Substitutions in a minibinder against an ArnR1-like protein

The target was an ArnR1-like winged helix-turn-helix domain-containing protein from Nitrososphaerota.

Target sequence: MSSYYEPRTERHRSKVDIVYDILASAMGGGAKKTHILYKANISSTQVESYFSALLAHNLLEKAQDFEGNNVYRTTGKGMQFIECCEQMRSLIGLVMNNRRIDPISDFYAFDRR

Starting binder sequence: MEEEEEEEEFEDEDLYEVYIAFRDFLYEHAGDNPDFQLVWKFFEYIMDILLGADDEDLKEEIIEIVERMKEVVDEIAAQEAA

Modelled complex:
Amino acid sequence: MSSYYEPRTERHRSKVDIVYDILASAMGGGAKKTHILYKANISSTQVESYFSALLAHNLLEKAQDFEGNNVYRTTGKGMQFIECCEQMRSLIGLVMNNRRIDPISDFYAFDRR
Amino acid sequence: MEEEEEEEEFEDEDLYEVYIAFRDFLYEHAGDNPDFQLVWKFFEYIMDILLGADDEDLKEEIIEIVERMKEVVDEIAAQEAA
């Protein structure tokens, strides 16, 4: 009984949503890793694997802010991904309104699990 | 029992097949429809992330997103045909 599976219905962020949140947190002049971790609501363990992938694929880059602090900054490629995600979210919302389906849950259904 | 480097090879071939099938699917449904061009652009970014991922779970999640995107495309096509 104690191992009763917690279904479900939970709207855990997909990994793509986590990538989006990291990149959004680091837009503009960038942000310190700890700030990104806080804003994107990810653990320090999760942040290492995501940052490694995002740096390797040039969605995120290391930089310095105007004060010389080390920051991470969303690249142009990363900003294009953010824009694409936002356009897809808008498209899905538009399509699901015509179907009278709950718009909030539709994107999470894509990104769940 | 077979040696299993096929996880690597199997995953790569599965993802490549998903890419080609989805491209062909969009071609059959999309002339120059901007909505389908947006779906294709989003798919290309997902595949770019996937090609860099060491994480098997991320690859599976991308495949599920592609399958959901096919449903969105089918819905758009159905609305245009109506």

All structures and binding outcomes here were predicted by computation, and none was measured in an experiment.

Step 1. We looked first at Ala53→Leu, in the binder's second helix, and the prediction was enhanced binding. Alanine had made no lasting contact, whereas leucine reached the target's Tyr50 and Ala53. The longer nonpolar side chain probably covered surface that a methyl group could not. This design became the reference, the best so far and the basis for the next substitution.

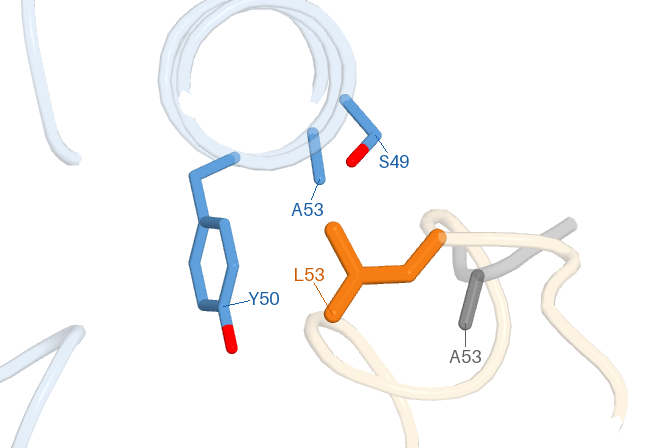
Ala53→Leu, with the old side chain in gray, the new one in orange, and target residues Ser49, Tyr50 and Ala53 in blue. Throughout, dashed lines are the polar contacts of just the one model drawn; the text counts only contacts that most of the models share.

Step 2. Our model suggested that Tyr45→Phe/Asp48→Glu/Gly52→Ala, all in the second helix, improved recognition of the target. Phe45 still lay against target Lys77, Gln80, Phe81 and Cys84, but lacked tyrosine's hydrogen bond to Gln80. Glu48 hydrogen-bonded to target His57 and formed a salt bridge with Lys77. Ala52 settled against target His57 and Ala53, while binder Leu53 let go of the latter. No single substitution could be credited, and all three entered the reference.

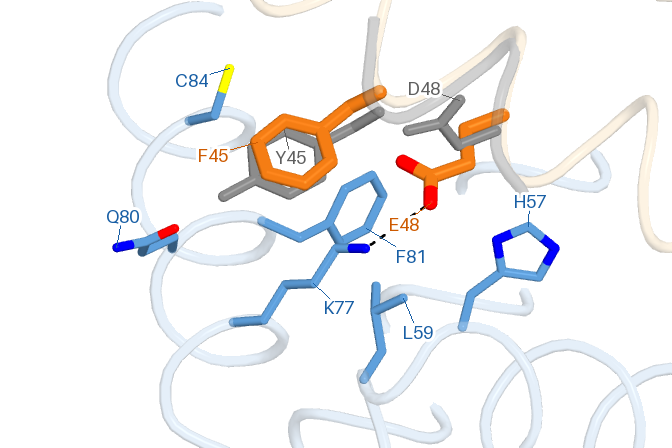
Tyr45→Phe/Asp48→Glu, with target His57, Leu59, Lys77, Gln80, Phe81 and Cys84.

Step 3. For predicted binding, Glu48→Tyr was harmful. The ring still touched target His57, but the hydrogen bond to it and the salt bridge to Lys77 were gone. Aromatic contact apparently could not replace a carboxylate beside these polar partners, and Glu48 stayed.

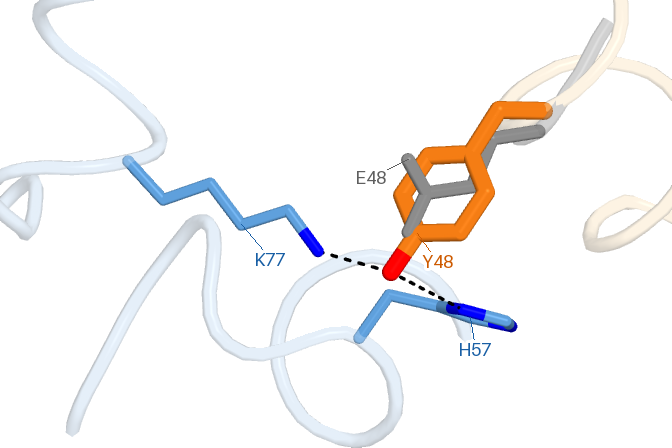
Glu48→Tyr beside target His57 and Lys77.

Step 4. We turned to Val72→Ile, in the third helix, and predicted binding was about the same. Valine had only grazed target Leu91, Ile92, Val95 and Met96. Isoleucine sat more closely against all but Met96, while binder Phe42 reached target Val16 and binder Leu53 regained target Ala53. These gains left the flat outcome unexplained, and the reference kept valine.

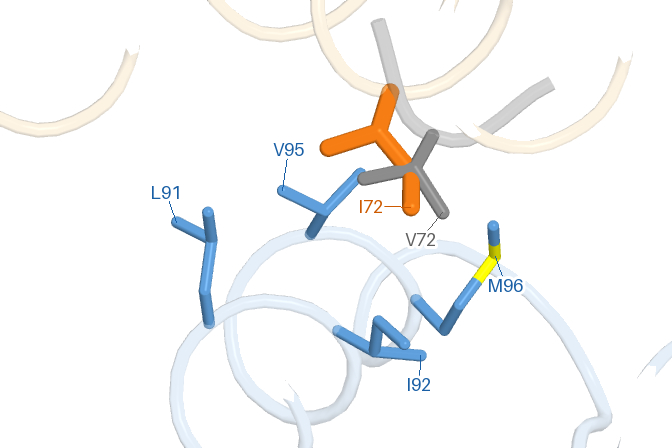
Val72→Ile, with target Leu91, Ile92, Val95 and Met96.

Step 5. The model suggested that Val72→Ser greatly hindered recognition. Serine met only target Val95, and binder Leu38, Leu50 and Gln79 lost their respective contacts with target Leu91, Lys15 and the Val95 backbone. A small polar group probably suited this hydrophobic patch poorly, and it was not kept.

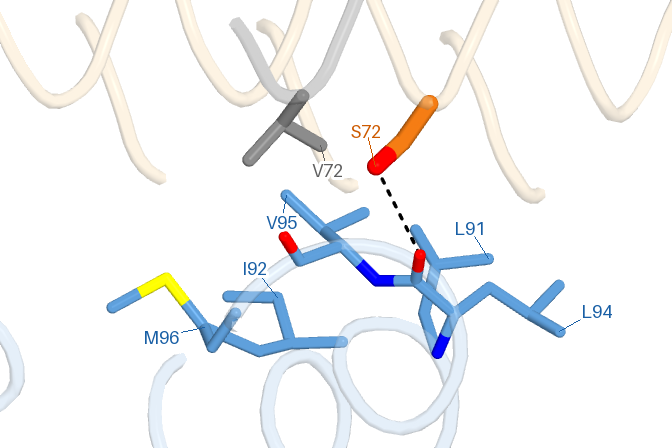
Val72→Ser, with target Leu91, Ile92, Leu94, Val95 and Met96.

Step 6. For modelled binding, Val72→Leu was beneficial. Where valine had made glancing contacts, leucine nestled against target Ile92, Val95 and Met96 and extended to Phe107. Binder Phe42 also picked up target Val16. Leucine branches farther from the backbone than valine or isoleucine, which may have given it the reach this patch needed. Leu72 joined the reference.

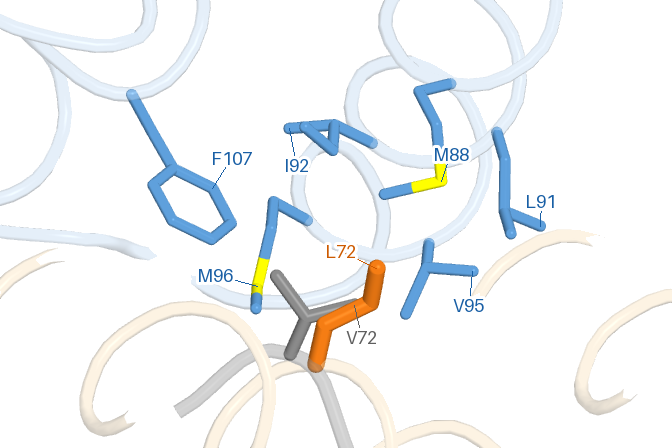
Val72→Leu, with target Met88, Leu91, Ile92, Val95, Met96 and Phe107.

Step 7. We looked at Leu53→Pro, and the prediction was reduced binding. Leucine had by now been touching target Lys15, Tyr50 and Ala53, and proline held none of them. Among other shifts, binder Ala52 left target His57, and binder Glu61 lost its salt bridge to target Lys15. Lacking a backbone amide hydrogen, proline may also have distorted the end of the helix. Leu53 stayed.

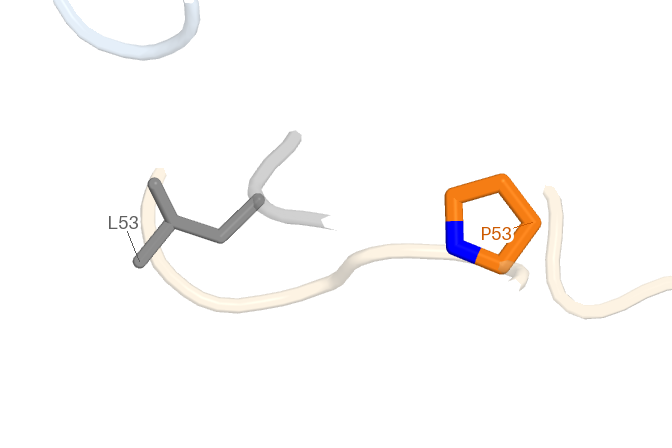
Leu53→Pro, with the old binder overlaid on the new pose.

Step 8. Our model suggested that Arg68→Lys, in the third helix, had little effect on recognition. Arginine had rested against target Phe107, while lysine kept the positive charge but found no steady partner. That contact seemed to matter little in this design, and the reference retained arginine.

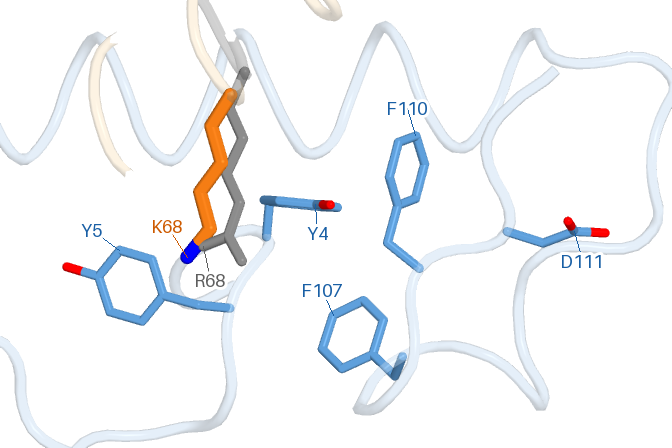
Arg68→Lys, with target Tyr4, Tyr5, Phe107, Phe110 and Asp111.

Step 9. For predicted binding, Asp54→His was inconsequential. The position lay in the loop after the binder's second helix, and neither side chain engaged the target consistently, which probably explained the indifference. The substitution was not carried forward.

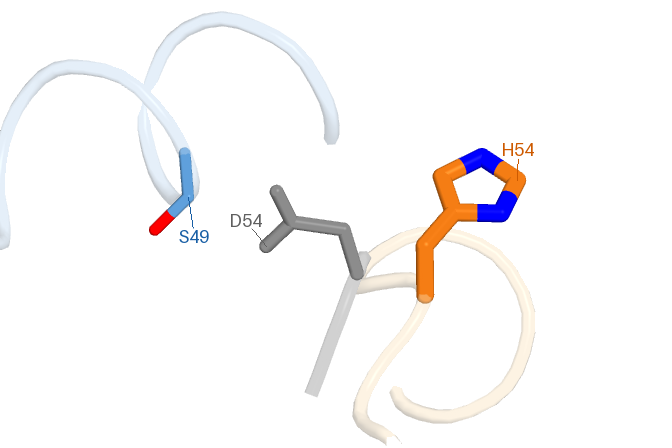
Asp54→His near target Ser49.

Step 10. We examined Leu38→Lys, in the second helix, and computed binding fell. Leucine had fitted against target Cys84, Gln87, Met88 and Leu91, whereas lysine merely brushed Gln87 and Met88. A charged group is costly to bury, and this largely nonpolar surface probably offered it little in return. Leu38 stayed.

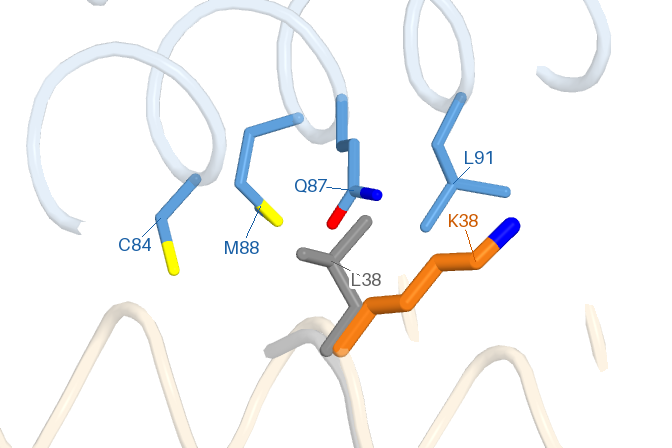
Leu38→Lys, with target Cys84, Gln87, Met88 and Leu91.

Step 11. The model suggested that Ile76→Trp, in the third helix, severely hindered recognition. Isoleucine had spanned target Leu91 and Val95, but tryptophan kept only Leu91. Binder Glu75 and Gln79 also lost hold of target Val95, and binder Arg68 left target Phe107, although new contacts formed at target Val16. The ring was probably too bulky for the site, and it was discarded.

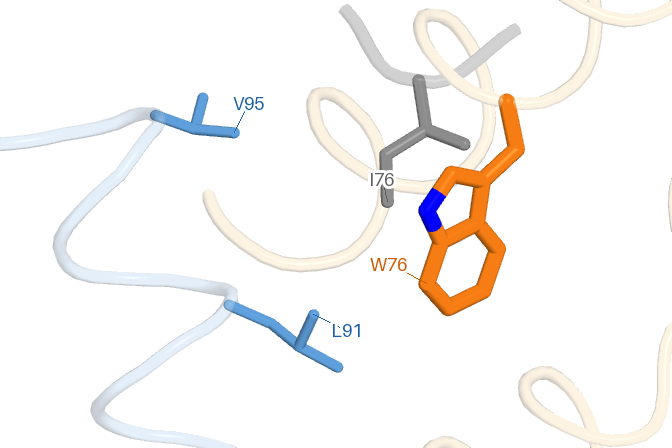
Ile76→Trp beside target Leu91 and Val95.

Step 12. For modelled binding, Ile76→Asn was very harmful. Asparagine held neither Leu91 nor Val95 of the target, and the binder shifted position. Its Leu72 and Glu75 parted from target Val95, and its Arg68 from target Phe107. Together with the tryptophan result, this implied a need for both moderate size and nonpolar character. Ile76 stayed.

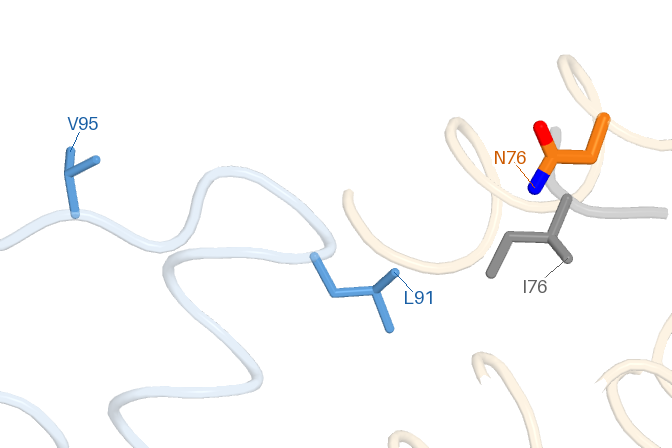
Ile76→Asn beside target Leu91 and Val95.

Step 13. We looked at Leu53→Met, and predicted binding hardly changed. Methionine kept target Tyr50 but gave up Lys15 and Ala53, and binder Arg68 lost target Phe107. Reaching Tyr50, which neither alanine nor proline had done, may have been what counted here. The reference kept leucine.

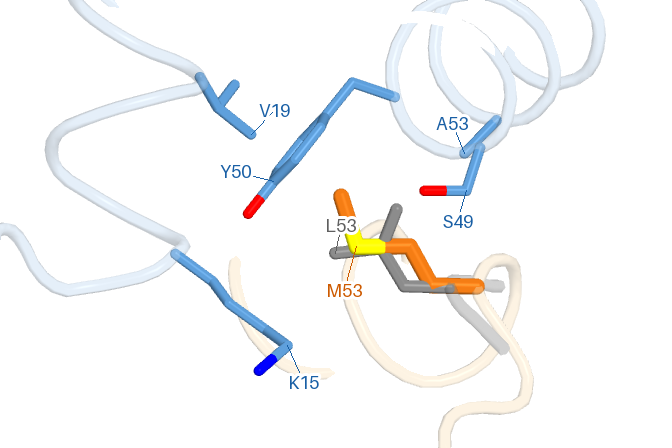
Leu53→Met, with target Lys15, Val19, Ser49, Tyr50 and Ala53.

Step 14. Our model suggested that Glu64→Phe, in the third helix, enhanced recognition. Glutamate had had no stable partner on the target, whereas phenylalanine lay against its Tyr108, Ala109 and Phe110. Binder Asp57 and Glu60 also came to touch target Phe110. The new ring plausibly extended the interface over this aromatic stretch, and Phe64 entered the reference.

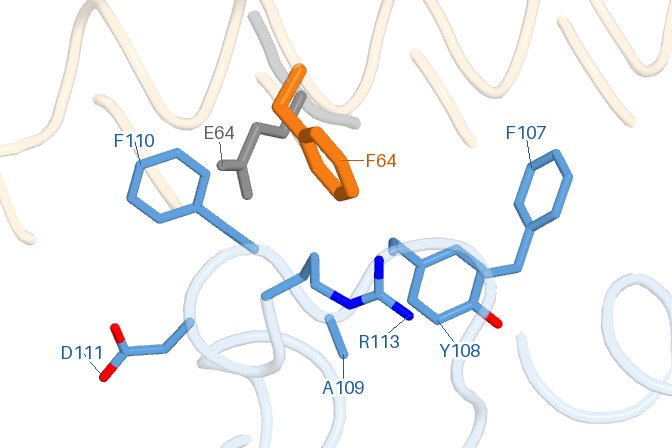
Glu64→Phe, with target Phe107, Tyr108, Ala109, Phe110, Asp111 and Arg113.

Step 15. For predicted binding, Lys41→Gln, in the second helix, made little difference. Both side chains touched target Cys84, so that contact apparently did not need a charge. Binder Leu72 gained target Leu91 without evident benefit, and the reference was unchanged.

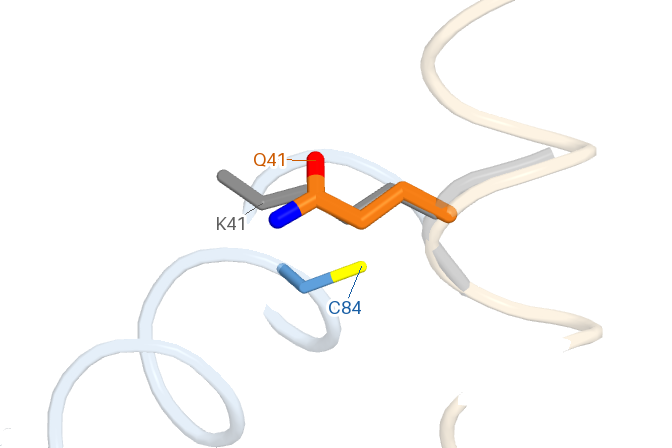
Lys41→Gln beside target Cys84.

Step 16. We examined Arg68→Thr, and the prediction was weaker binding. In the reference containing Phe64, arginine both touched target Phe107 and hydrogen-bonded to its backbone. Threonine did neither, and binder Phe42, Ala52 and Asp57 lost target Tyr108, Ala53 and Phe110, respectively. Lysine had earlier given up Phe107 without penalty, so the cost may have reflected the newer hydrogen bond, or threonine's shortness and poorer fit in a helix. Arg68 stayed.

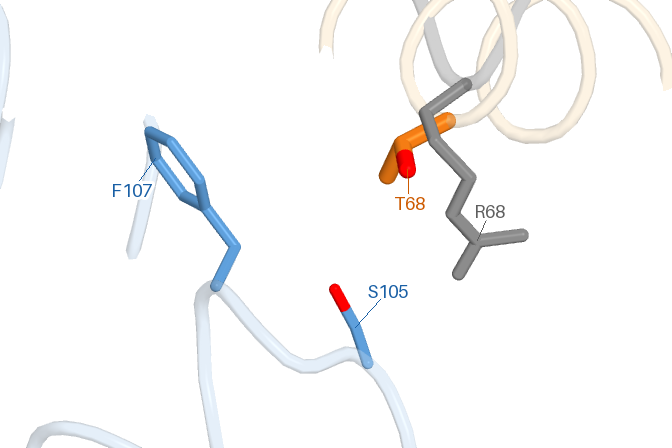
Arg68→Thr, with target Ser105 and Phe107.

Step 17. The model suggested that Asp32→Asn/Trp40→Ser/Phe42→Ser greatly hindered recognition. Binder positions 32, in a loop, and 40, in the second helix, had no lasting target contact before or after. Phe42, on that same helix, had touched target Val16, Cys84, Cys85, Met88 and Tyr108, of which serine retained only Met88. Binder Asp57, Glu60 and Glu61 also lost target Phe110. Removing the Phe42 ring was a plausible cause, but it was not tested alone, and the other substitutions could have affected the binder's fold. None was kept.

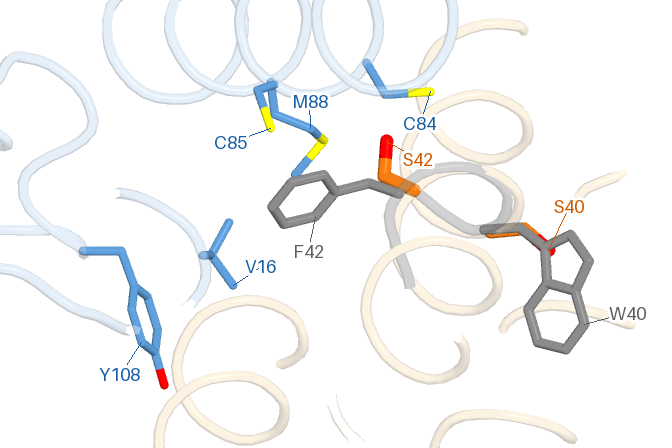
Trp40→Ser/Phe42→Ser, with target Val16, Cys84, Cys85, Met88 and Tyr108.

Step 18. For computed binding, Leu72→Ile was detrimental. Isoleucine preserved the contacts with target Ile92 and Phe107 but lost Val95. Since the two side chains are isomers, the difference probably came from shape, in keeping with isoleucine's earlier failure to improve on valine. Leu72 stayed.

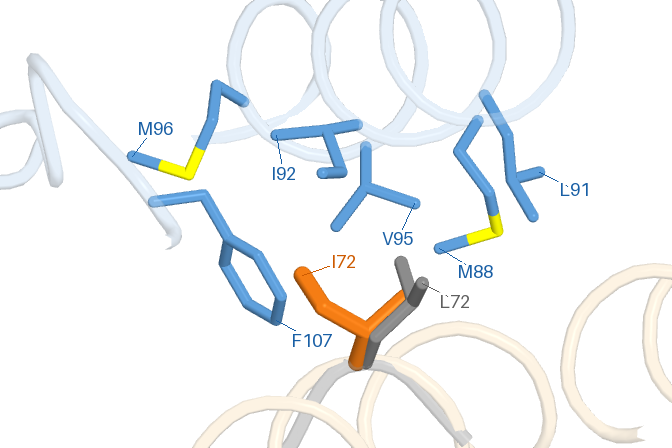
Leu72→Ile, with target Met88, Leu91, Ile92, Val95, Met96 and Phe107.

The best design overall was the reference from step 14, carrying Tyr45→Phe/Asp48→Glu/Gly52→Ala/Ala53→Leu/Glu64→Phe/Val72→Leu. Its predicted binding was far better than that of the starting design, and its interface was modelled with confidence.

Final binder sequence: MEEEEEEEEFEDEDLYEVYIAFRDFLYEHAGDNPDFQLVWKFFEFIMEILLALDDEDLKEEIIFIVERMKELVDEIAAQEAA

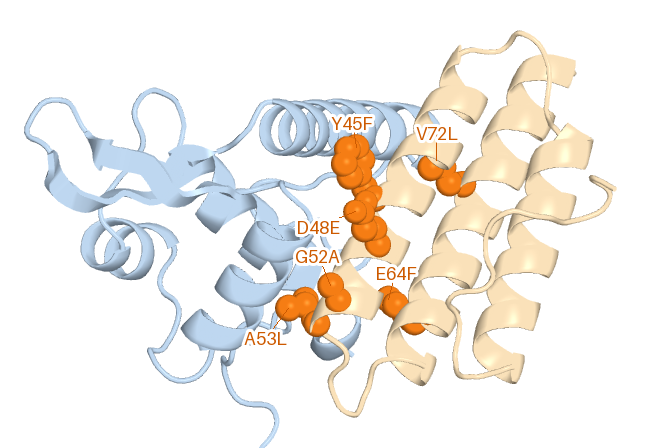
The whole final complex, with the target in pale blue, the binder in pale orange and the side chains that differ from the start as orange spheres.

The predictions favored a binder with a broad nonpolar face across two helices. On the second helix, that meant leucine at 38 against target Met88 and Leu91, and a long nonpolar side chain at 53 against target Tyr50. The best design also had aromatic rings at 42 and 45 around target Cys84, and alanine at 52, although these were never varied alone. On the third helix, the favored residues were phenylalanine at 64 against target Tyr108 to Phe110, leucine at 72 against target Ile92, Val95 and Phe107, and isoleucine at 76 against target Leu91 and Val95.

Charged residues were favored where they had partners: glutamate at 48 with target His57 and Lys77, and arginine over threonine at 68, beside the backbone of target Phe107. Binder positions 41 and 54 tolerated the substitutions tried. The predictions argued against polar or charged side chains at 38, 72 and 76, and probably at 42, as well as tyrosine at 48, proline at 53, isoleucine in place of leucine at 72, and the bulk of tryptophan at 76.